Nanobody variants against a bacterial molybdopterin synthase sulfur carrier subunit

The nanobody covered a surface of the bacterial molybdopterin synthase sulfur carrier subunit formed by loops, their adjoining helices and a stretch of strand. Leucine, phenylalanine and proline residues made a hydrophobic patch there, bordered by acidic side chains and exposed backbone. All structures and binding effects described here were computed, and none of the binders was made or assayed.

Target sequence: MATIFIPPSLQPLTDGVEKVELDVARVGDAVHSLEQQFPGIANRLCDGDQLAAGLQVSVDGSVRSMGLLSPLGTDSEVHFLPAIGGG

Starting nanobody: QWQLVESGGGLVQAGGSLRLSCTASGFTFSLYMMGWYRQTAGNEREWVAAITRGGFPNYADSVKGRFTISRDNAKNTVYLQMNSLKPEDTAVYYCAATLIDRERGWRKLRYWGQGTPVTVSS

Here is the predicted structure of the unmutated complex.
């Protein structure tokens, strides 16, 4: 089970749920699963098939350039973080 | 023994308004996140609006600013106020009640109503 941490700015949408355990293989599958439980959350995390502008994803403490395509392992911890703007 | 019963649908001209209601029984309404979905022939059900147990609303982009979701836990009822209706809002509207396992964040249960049709003429 991967653990997906909900950004604090989105926790009103999840009624205060801070993390979700999901059995999924990639970050994108995690977002799809979150959307089934908390409608509207995918629109905050994604723009089409990519992460929303200004977000990056960390899997097990490492920011992943593959974004939604990033693989998840057993007990992976996933965070959505503000991206540092690069001009 | 649970029930979700939608009402308030009908025929309205573009630019008009309708208020949908969904009344629940057979479960503890205040523990459920409530939502409205809609479906046109040949398409999958599309999310429209949701409201958390604590009353935090969220909307699909296509209805934001025109539709308002609200809930009255004393009456076991969720509402969808639909203003500035457009022909593309024509659909069968379904009420949904979702219980989340708050420890794991999993969807524990979801109940659906039978739907109330809405037709918006041009």
């Amino acid at each position: 089970m991967a653990t997906i941490f909900i950004p604090p700015s989105l926790q009103p949408l999840t009624d205060g749920v801070e993390k979700v355990e999901l059995d999924v293989a990639r970050v994108g599958d995690a977002v799809h699963s979150l959307e089934q439980q908390f409608p509207g959350i995918a629109n905050r995390l994604c723009d089409g098939d990519q992460l929303a502008a200004g977000l990056q994803v960390s899997v097990d403490g490492s920011v992943r350039s593959m974004g939604l395509l990033s693989p998840l392992g057993t007990d992976s911890e996933v965070h959505f973080l503000p991206a540092i703007g690069g001009g | 023994q649970w029930q979700l019963v939608e009402s308030g649908g009908g025929l309205v001209q573009a630019g008009g308004s309708l208020r949908l209601s969904c009344t629940a029984s057979g479960f503890t309404f205040s523990l459920y996140m409530m939502g409205w979905y809609r479906q046109t022939a040949g398409n999958e059900r599309e999310w429209v609006a949701a409201i958390t147990r604590g009353g935090f609303p969220n909307y699909a982009d296509s209805v934001k600013g025109r539709f308002t979701i609200s809930r009255d836990n004393a009456k076991n009822t969720v509402y969808l106020q639909m203003n500035s209706l457009k022909p593309e809002d024509t659909a069968v509207y379904y009420c949904a009640a979702t219980l989340i396992d708050r420890e794991r964040g999993w969807r524990k249960l979801r109940y659906w109503g039978q739907g109330t049709p809405v037709t918006v003429s041009s």

Numbering is sequential along each chain and follows no antibody scheme. At the start, binder Met33 (CDR1) and Ile100 (CDR3) lay against target Phe38, while framework Trp47 covered target Pro39 and Gly40. Binder Arg53 (CDR2) and Arg102 (CDR3) formed salt bridges with target Asp15. Each variant was built on the running best and compared with it.

1. F56Y in CDR2 and W106T in CDR3 were together predicted to boost binding, and both were carried forward. Tyr56 kept the ring's packing on target Pro12 and Leu13 and added a hydrogen bond to target Arg44. Trp106 had rested on target Met1 and Glu21 and bonded to the Glu21 backbone, whereas Thr106 only grazed Glu21 and Gln37. Binder Arg107 also gained a backbone hydrogen bond to target Gln37. Neither mutation could be credited alone.

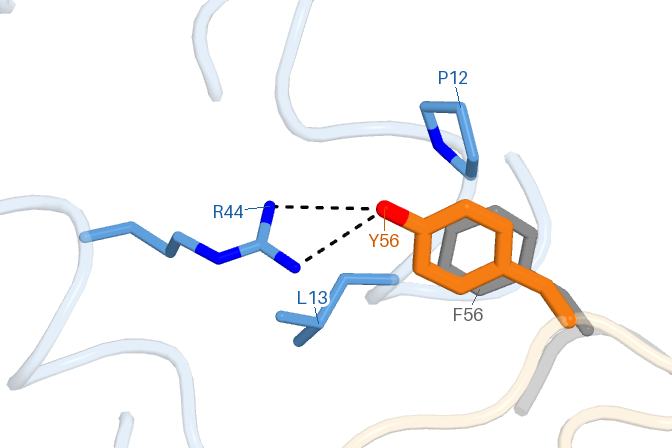
F56Y is shown with target Pro12, Leu13 and Arg44, with the old side chain gray, the new one orange and target residues blue. Only one of the repeated predictions is pictured each time, with dashes for its possible hydrogen bonds; a bond that most other predictions lack is treated as absent in the text.

2. The Y56P variant was expected to be a weaker binder. Proline still met target Pro12 but lost Leu13 and Arg44, probably because its small ring lacks tyrosine's reach and hydroxyl. New contacts elsewhere, including binder Met33 with target Asp15 and binder Asn58 with target Leu13, apparently did not compensate.

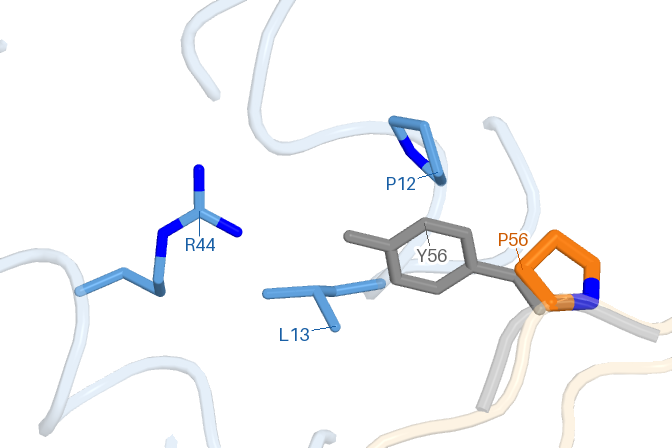
Y56P is shown beside target Pro12, Leu13 and Arg44.

3. With G105P and R107G in CDR3, the nanobody was predicted to bind far worse. Gly105 had lightly touched the target around Val17, Val20 and Phe38, and Arg107 had made the backbone bond to target Gln37. The variant could not be placed reliably. Exchanging a flexible glycine for proline while adding a glycine nearby may have reshaped the loop.

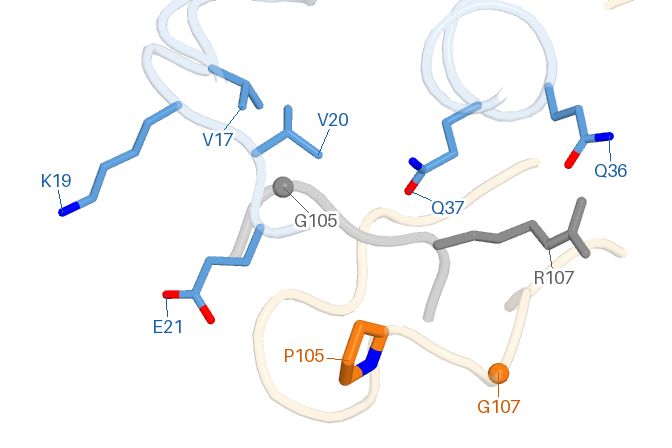
G105P and R107G are laid onto the earlier design's pose, near target Val17, Lys19, Val20, Glu21, Gln36 and Gln37.

4. Y56V combined with R102M was expected to hurt greatly, and no dependable binding arrangement emerged. Arg102 had engaged both the carboxylate and the backbone of target Asp15, a role that uncharged methionine cannot fill. Valine also removed the aromatic ring beside target Pro12 and Leu13, so either loss may have contributed.

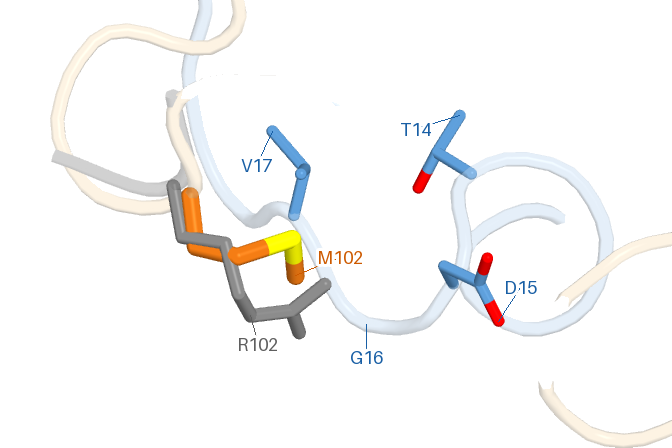
R102M is shown with target Thr14, Asp15, Gly16 and Val17.

5. Pairing Y56V with R107P was predicted to diminish binding. Val56 only brushed target Pro12 and gave up Leu13 and Arg44, although binder Asn58 came to rest on Leu13. Pro107 packed against target Gln37, but the backbone hydrogen bond disappeared, consistent with proline's lack of an amide hydrogen.

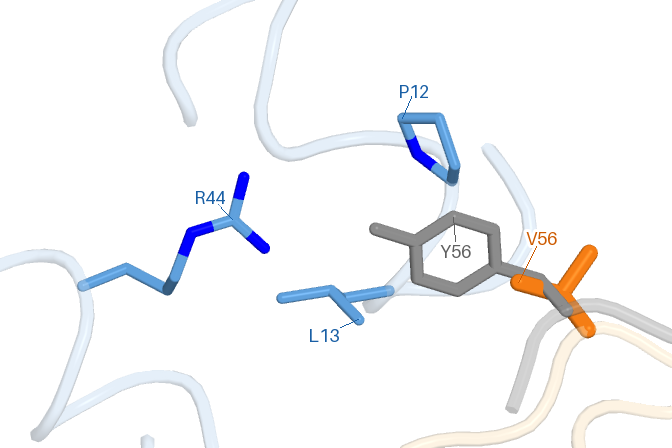
Y56V is shown near target Pro12, Leu13 and Arg44.

6. The variant carrying R53L and R107S was expected to be a much weaker binder, and its position on the target was uncertain. Leucine could not reproduce the salt bridge from Arg53 to target Asp15, a plausible cost. Serine could in principle keep the backbone bond to target Gln37, but its effect was not isolated.

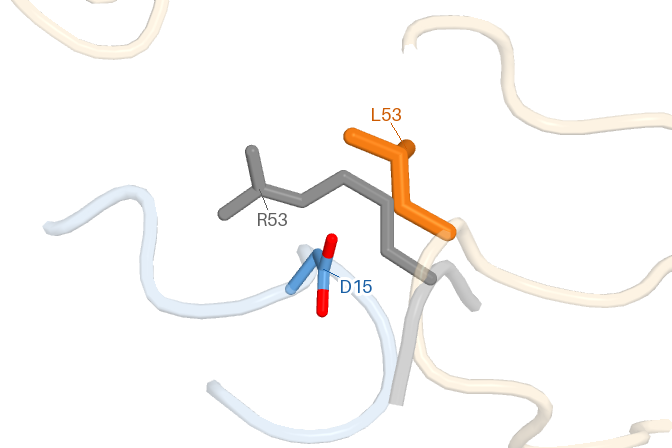
R53L is shown beside target Asp15.

7. T52Q in CDR2 and E103Q in CDR3 were expected to help, and this variant became the running best. Like threonine, Gln52 packed against target Leu13 and Asp15, but its longer side chain also hydrogen-bonded to the Leu13 backbone. Binder Met33 gained contact with target Pro39. Position 103 had no stable target contact before or after, although removing its negative charge near an acidic surface may also have mattered.

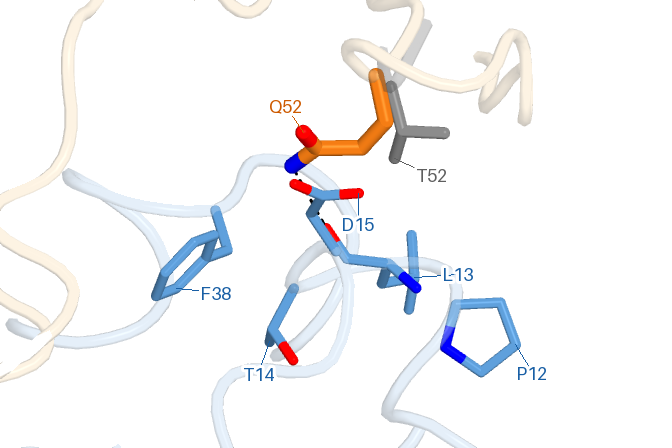
T52Q is shown among target Pro12, Leu13, Thr14, Asp15 and Phe38.

8. Y56S together with R102M was predicted to diminish binding sharply. In the running best, Tyr56 covered target Pro12 and Leu13, now without the Arg44 bond, and Arg102 held target Asp15 while lying against Val17. No trustworthy complex was obtained, possibly because both the ring and the positive charge were gone.

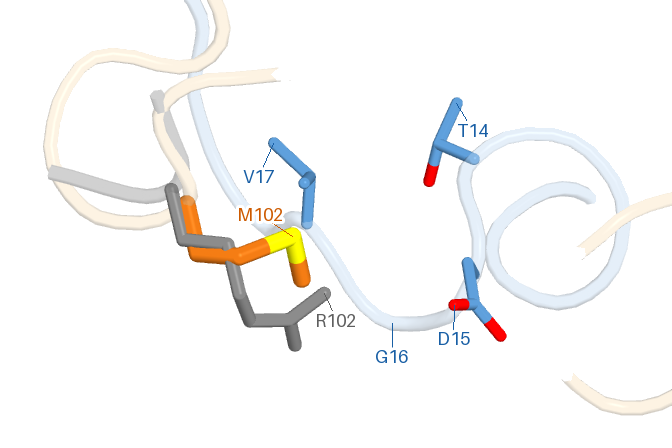
R102M is shown against the target segment from Thr14 to Val17.

9. A nanobody with Y56V and the CDR3 mutation R110H was predicted to bind far worse, and its placement was unresolved. Valine again removed the ring that covered target Pro12 and Leu13. Arg110 had made only marginal contact with target Gln36, so the contacts did not explain why the drop exceeded that of variant 5.

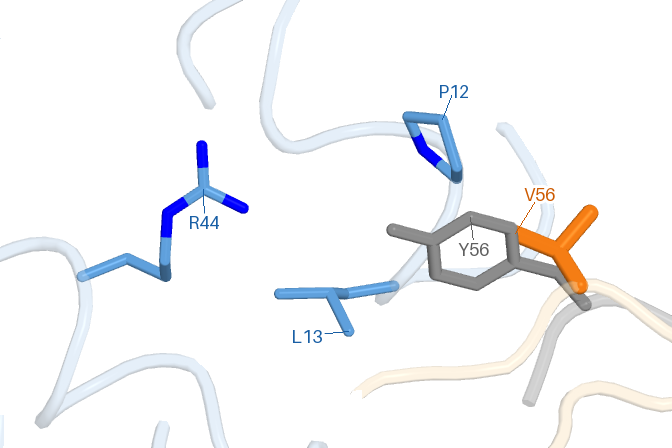
Y56V is shown with target Pro12, Leu13 and Arg44.

10. On its own, R107K was expected to hurt severely. Arg107 had bonded to target Gln37 through its backbone, and lysine preserves both that backbone and the charge. Nevertheless, the variant had no reliable bound structure, a result the contacts left unexplained.

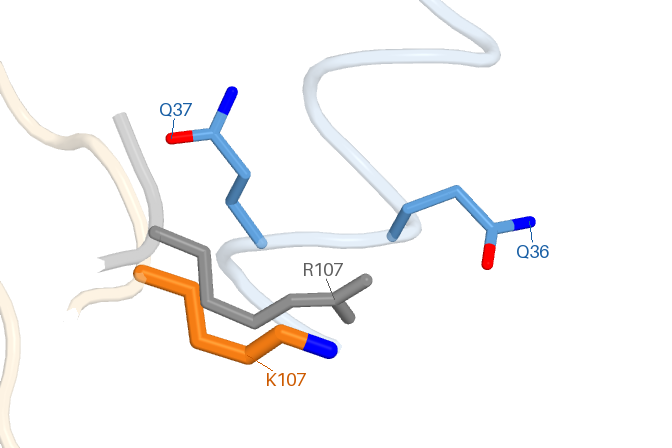
R107K is shown beside target Gln36 and Gln37.

11. Q52L and Y56N were jointly predicted to diminish binding greatly, leaving the complex poorly defined. Leucine's side chain cannot make the hydrogen bond that Gln52 had made to the backbone of target Leu13. Asparagine offers much less nonpolar surface than tyrosine to target Pro12 and Leu13. Both changes may have loosened CDR2's hold on this patch.

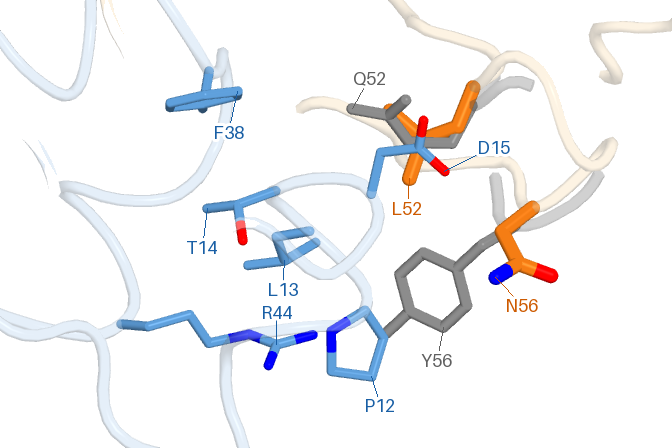
Q52L and Y56N are shown with target Pro12, Leu13, Thr14, Asp15, Phe38 and Arg44.

12. The R107V variant was expected to be a stronger binder and became the running best. Val107 retained the backbone hydrogen bond to target Gln37 and added packing against that residue. Its compact, branched side chain may have supplied both support for the backbone and a close fit, whereas proline had packed there without the bond.

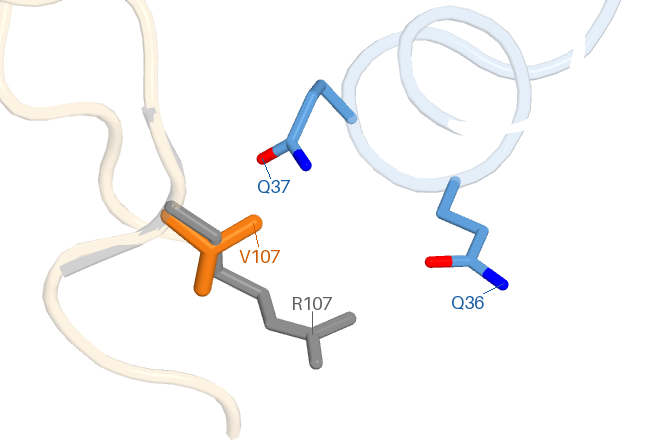
R107V is shown beside target Gln36 and Gln37.

13. Together, the CDR3 mutations R104A and R110S were expected to hurt greatly. Ala104 kept the backbone-to-backbone hydrogen bond with target Glu21 but lost arginine's salt bridge to it. Ser110 gave up the bond that Arg110 by then made to the backbone of target Gln36, and binder Val107 lost its bond to target Gln37. The penalty could therefore have arisen at several points along the loop.

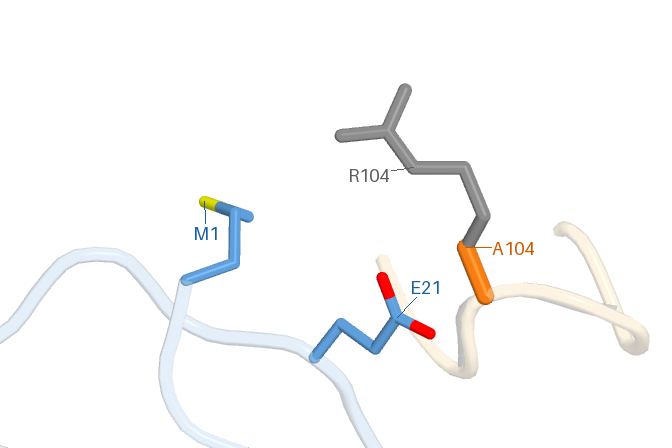
R104A is shown with target Met1 and Glu21.

14. With R53L and R104F, the design was predicted to bind much worse. Leu53 scarcely reached target Asp15, while Phe104 kept the backbone bond with target Glu21 and lay against that residue. Each position lost its salt bridge, suggesting that nonpolar bulk was a poor substitute for positive charge beside these carboxylates.

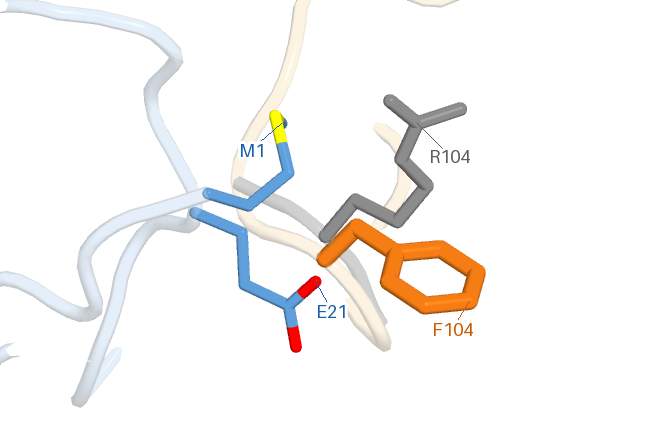
R104F is shown near target Met1 and Glu21.

15. N58L in CDR2, combined with R102M, was expected to give a far weaker binder. Asn58 had touched target Leu13 and hydrogen-bonded to the Pro39 backbone, while Arg102 had engaged target Asp15 and Val17. The variant could not be positioned with confidence. Its nonpolar side chains might still pack, but could not replace those polar interactions.

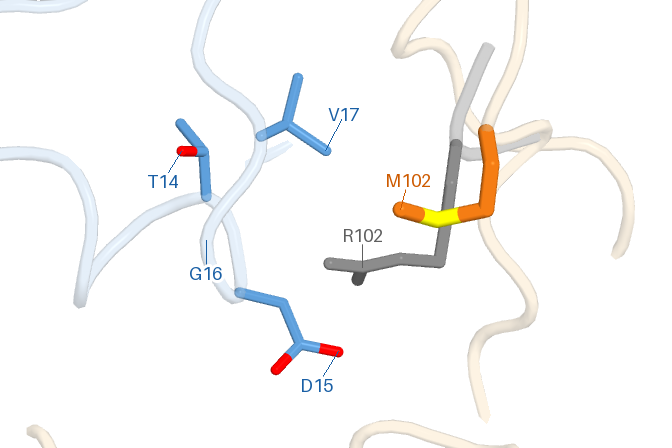
R102M is shown beside target Thr14, Asp15, Gly16 and Val17.

16. R104K was predicted to leave binding about unchanged and was not carried forward. Lys104 retained the backbone bond with target Glu21 without forming the salt bridge. That bridge thus appeared dispensable, at least while the position stayed positively charged.

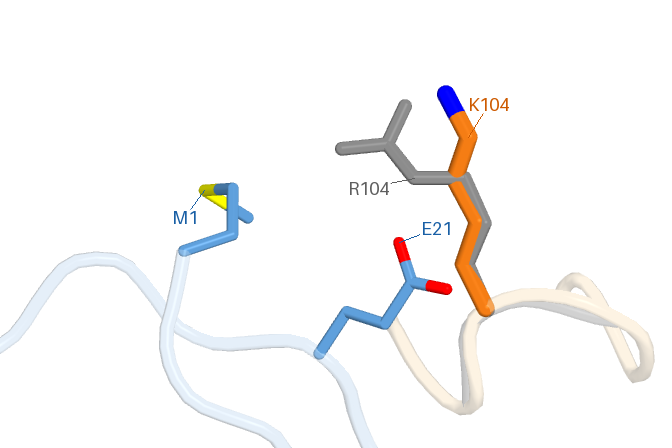
R104K is shown with target Met1 and Glu21.

The best design overall was variant 12, carrying T52Q, F56Y, E103Q, W106T and R107V. It was predicted to bind far better than the starting nanobody, with moderate confidence in its modelled interface.

Final sequence: QWQLVESGGGLVQAGGSLRLSCTASGFTFSLYMMGWYRQTAGNEREWVAAIQRGGYPNYADSVKGRFTISRDNAKNTVYLQMNSLKPEDTAVYYCAATLIDRQRGTVKLRYWGQGTPVTVSS

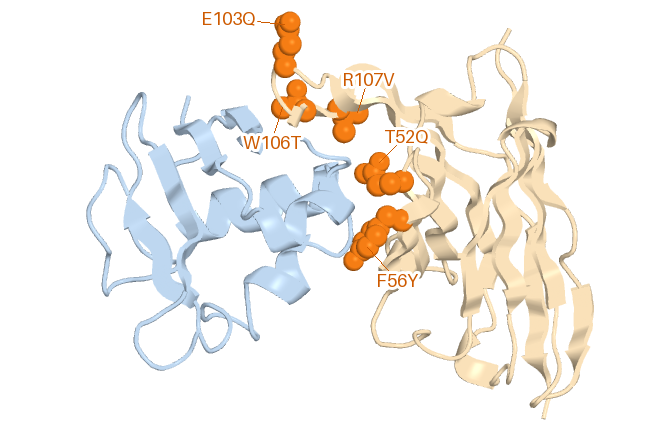
The whole final complex is shown with the target pale blue, the binder pale orange and the side chains that differ from the start as orange spheres.

The predictions favored a binder that covered the target's hydrophobic patch and hydrogen-bonded to the backbone around it. Binder Met33, Trp47 and Ile100, never varied, supplied nonpolar cover for target Phe38 to Gly40. An aromatic ring at binder position 56 suited target Pro12 and Leu13, with the amides of binder Gln52 and Asn58 reaching the backbones of target Leu13 and Pro39. Valine was the preferred residue at binder position 107, against target Gln37, while binder Arg110 bonded to the backbone of target Gln36.

At the acidic border, the predictions favored arginine at binder positions 53 and 102 for target Asp15, and arginine or lysine at 104 for target Glu21. They argued against neutralizing these positions, shrinking residue 56 or replacing Gly105 with proline, although most of that evidence came from paired mutations. They also argued against lysine at 107, despite its resemblance to the original arginine.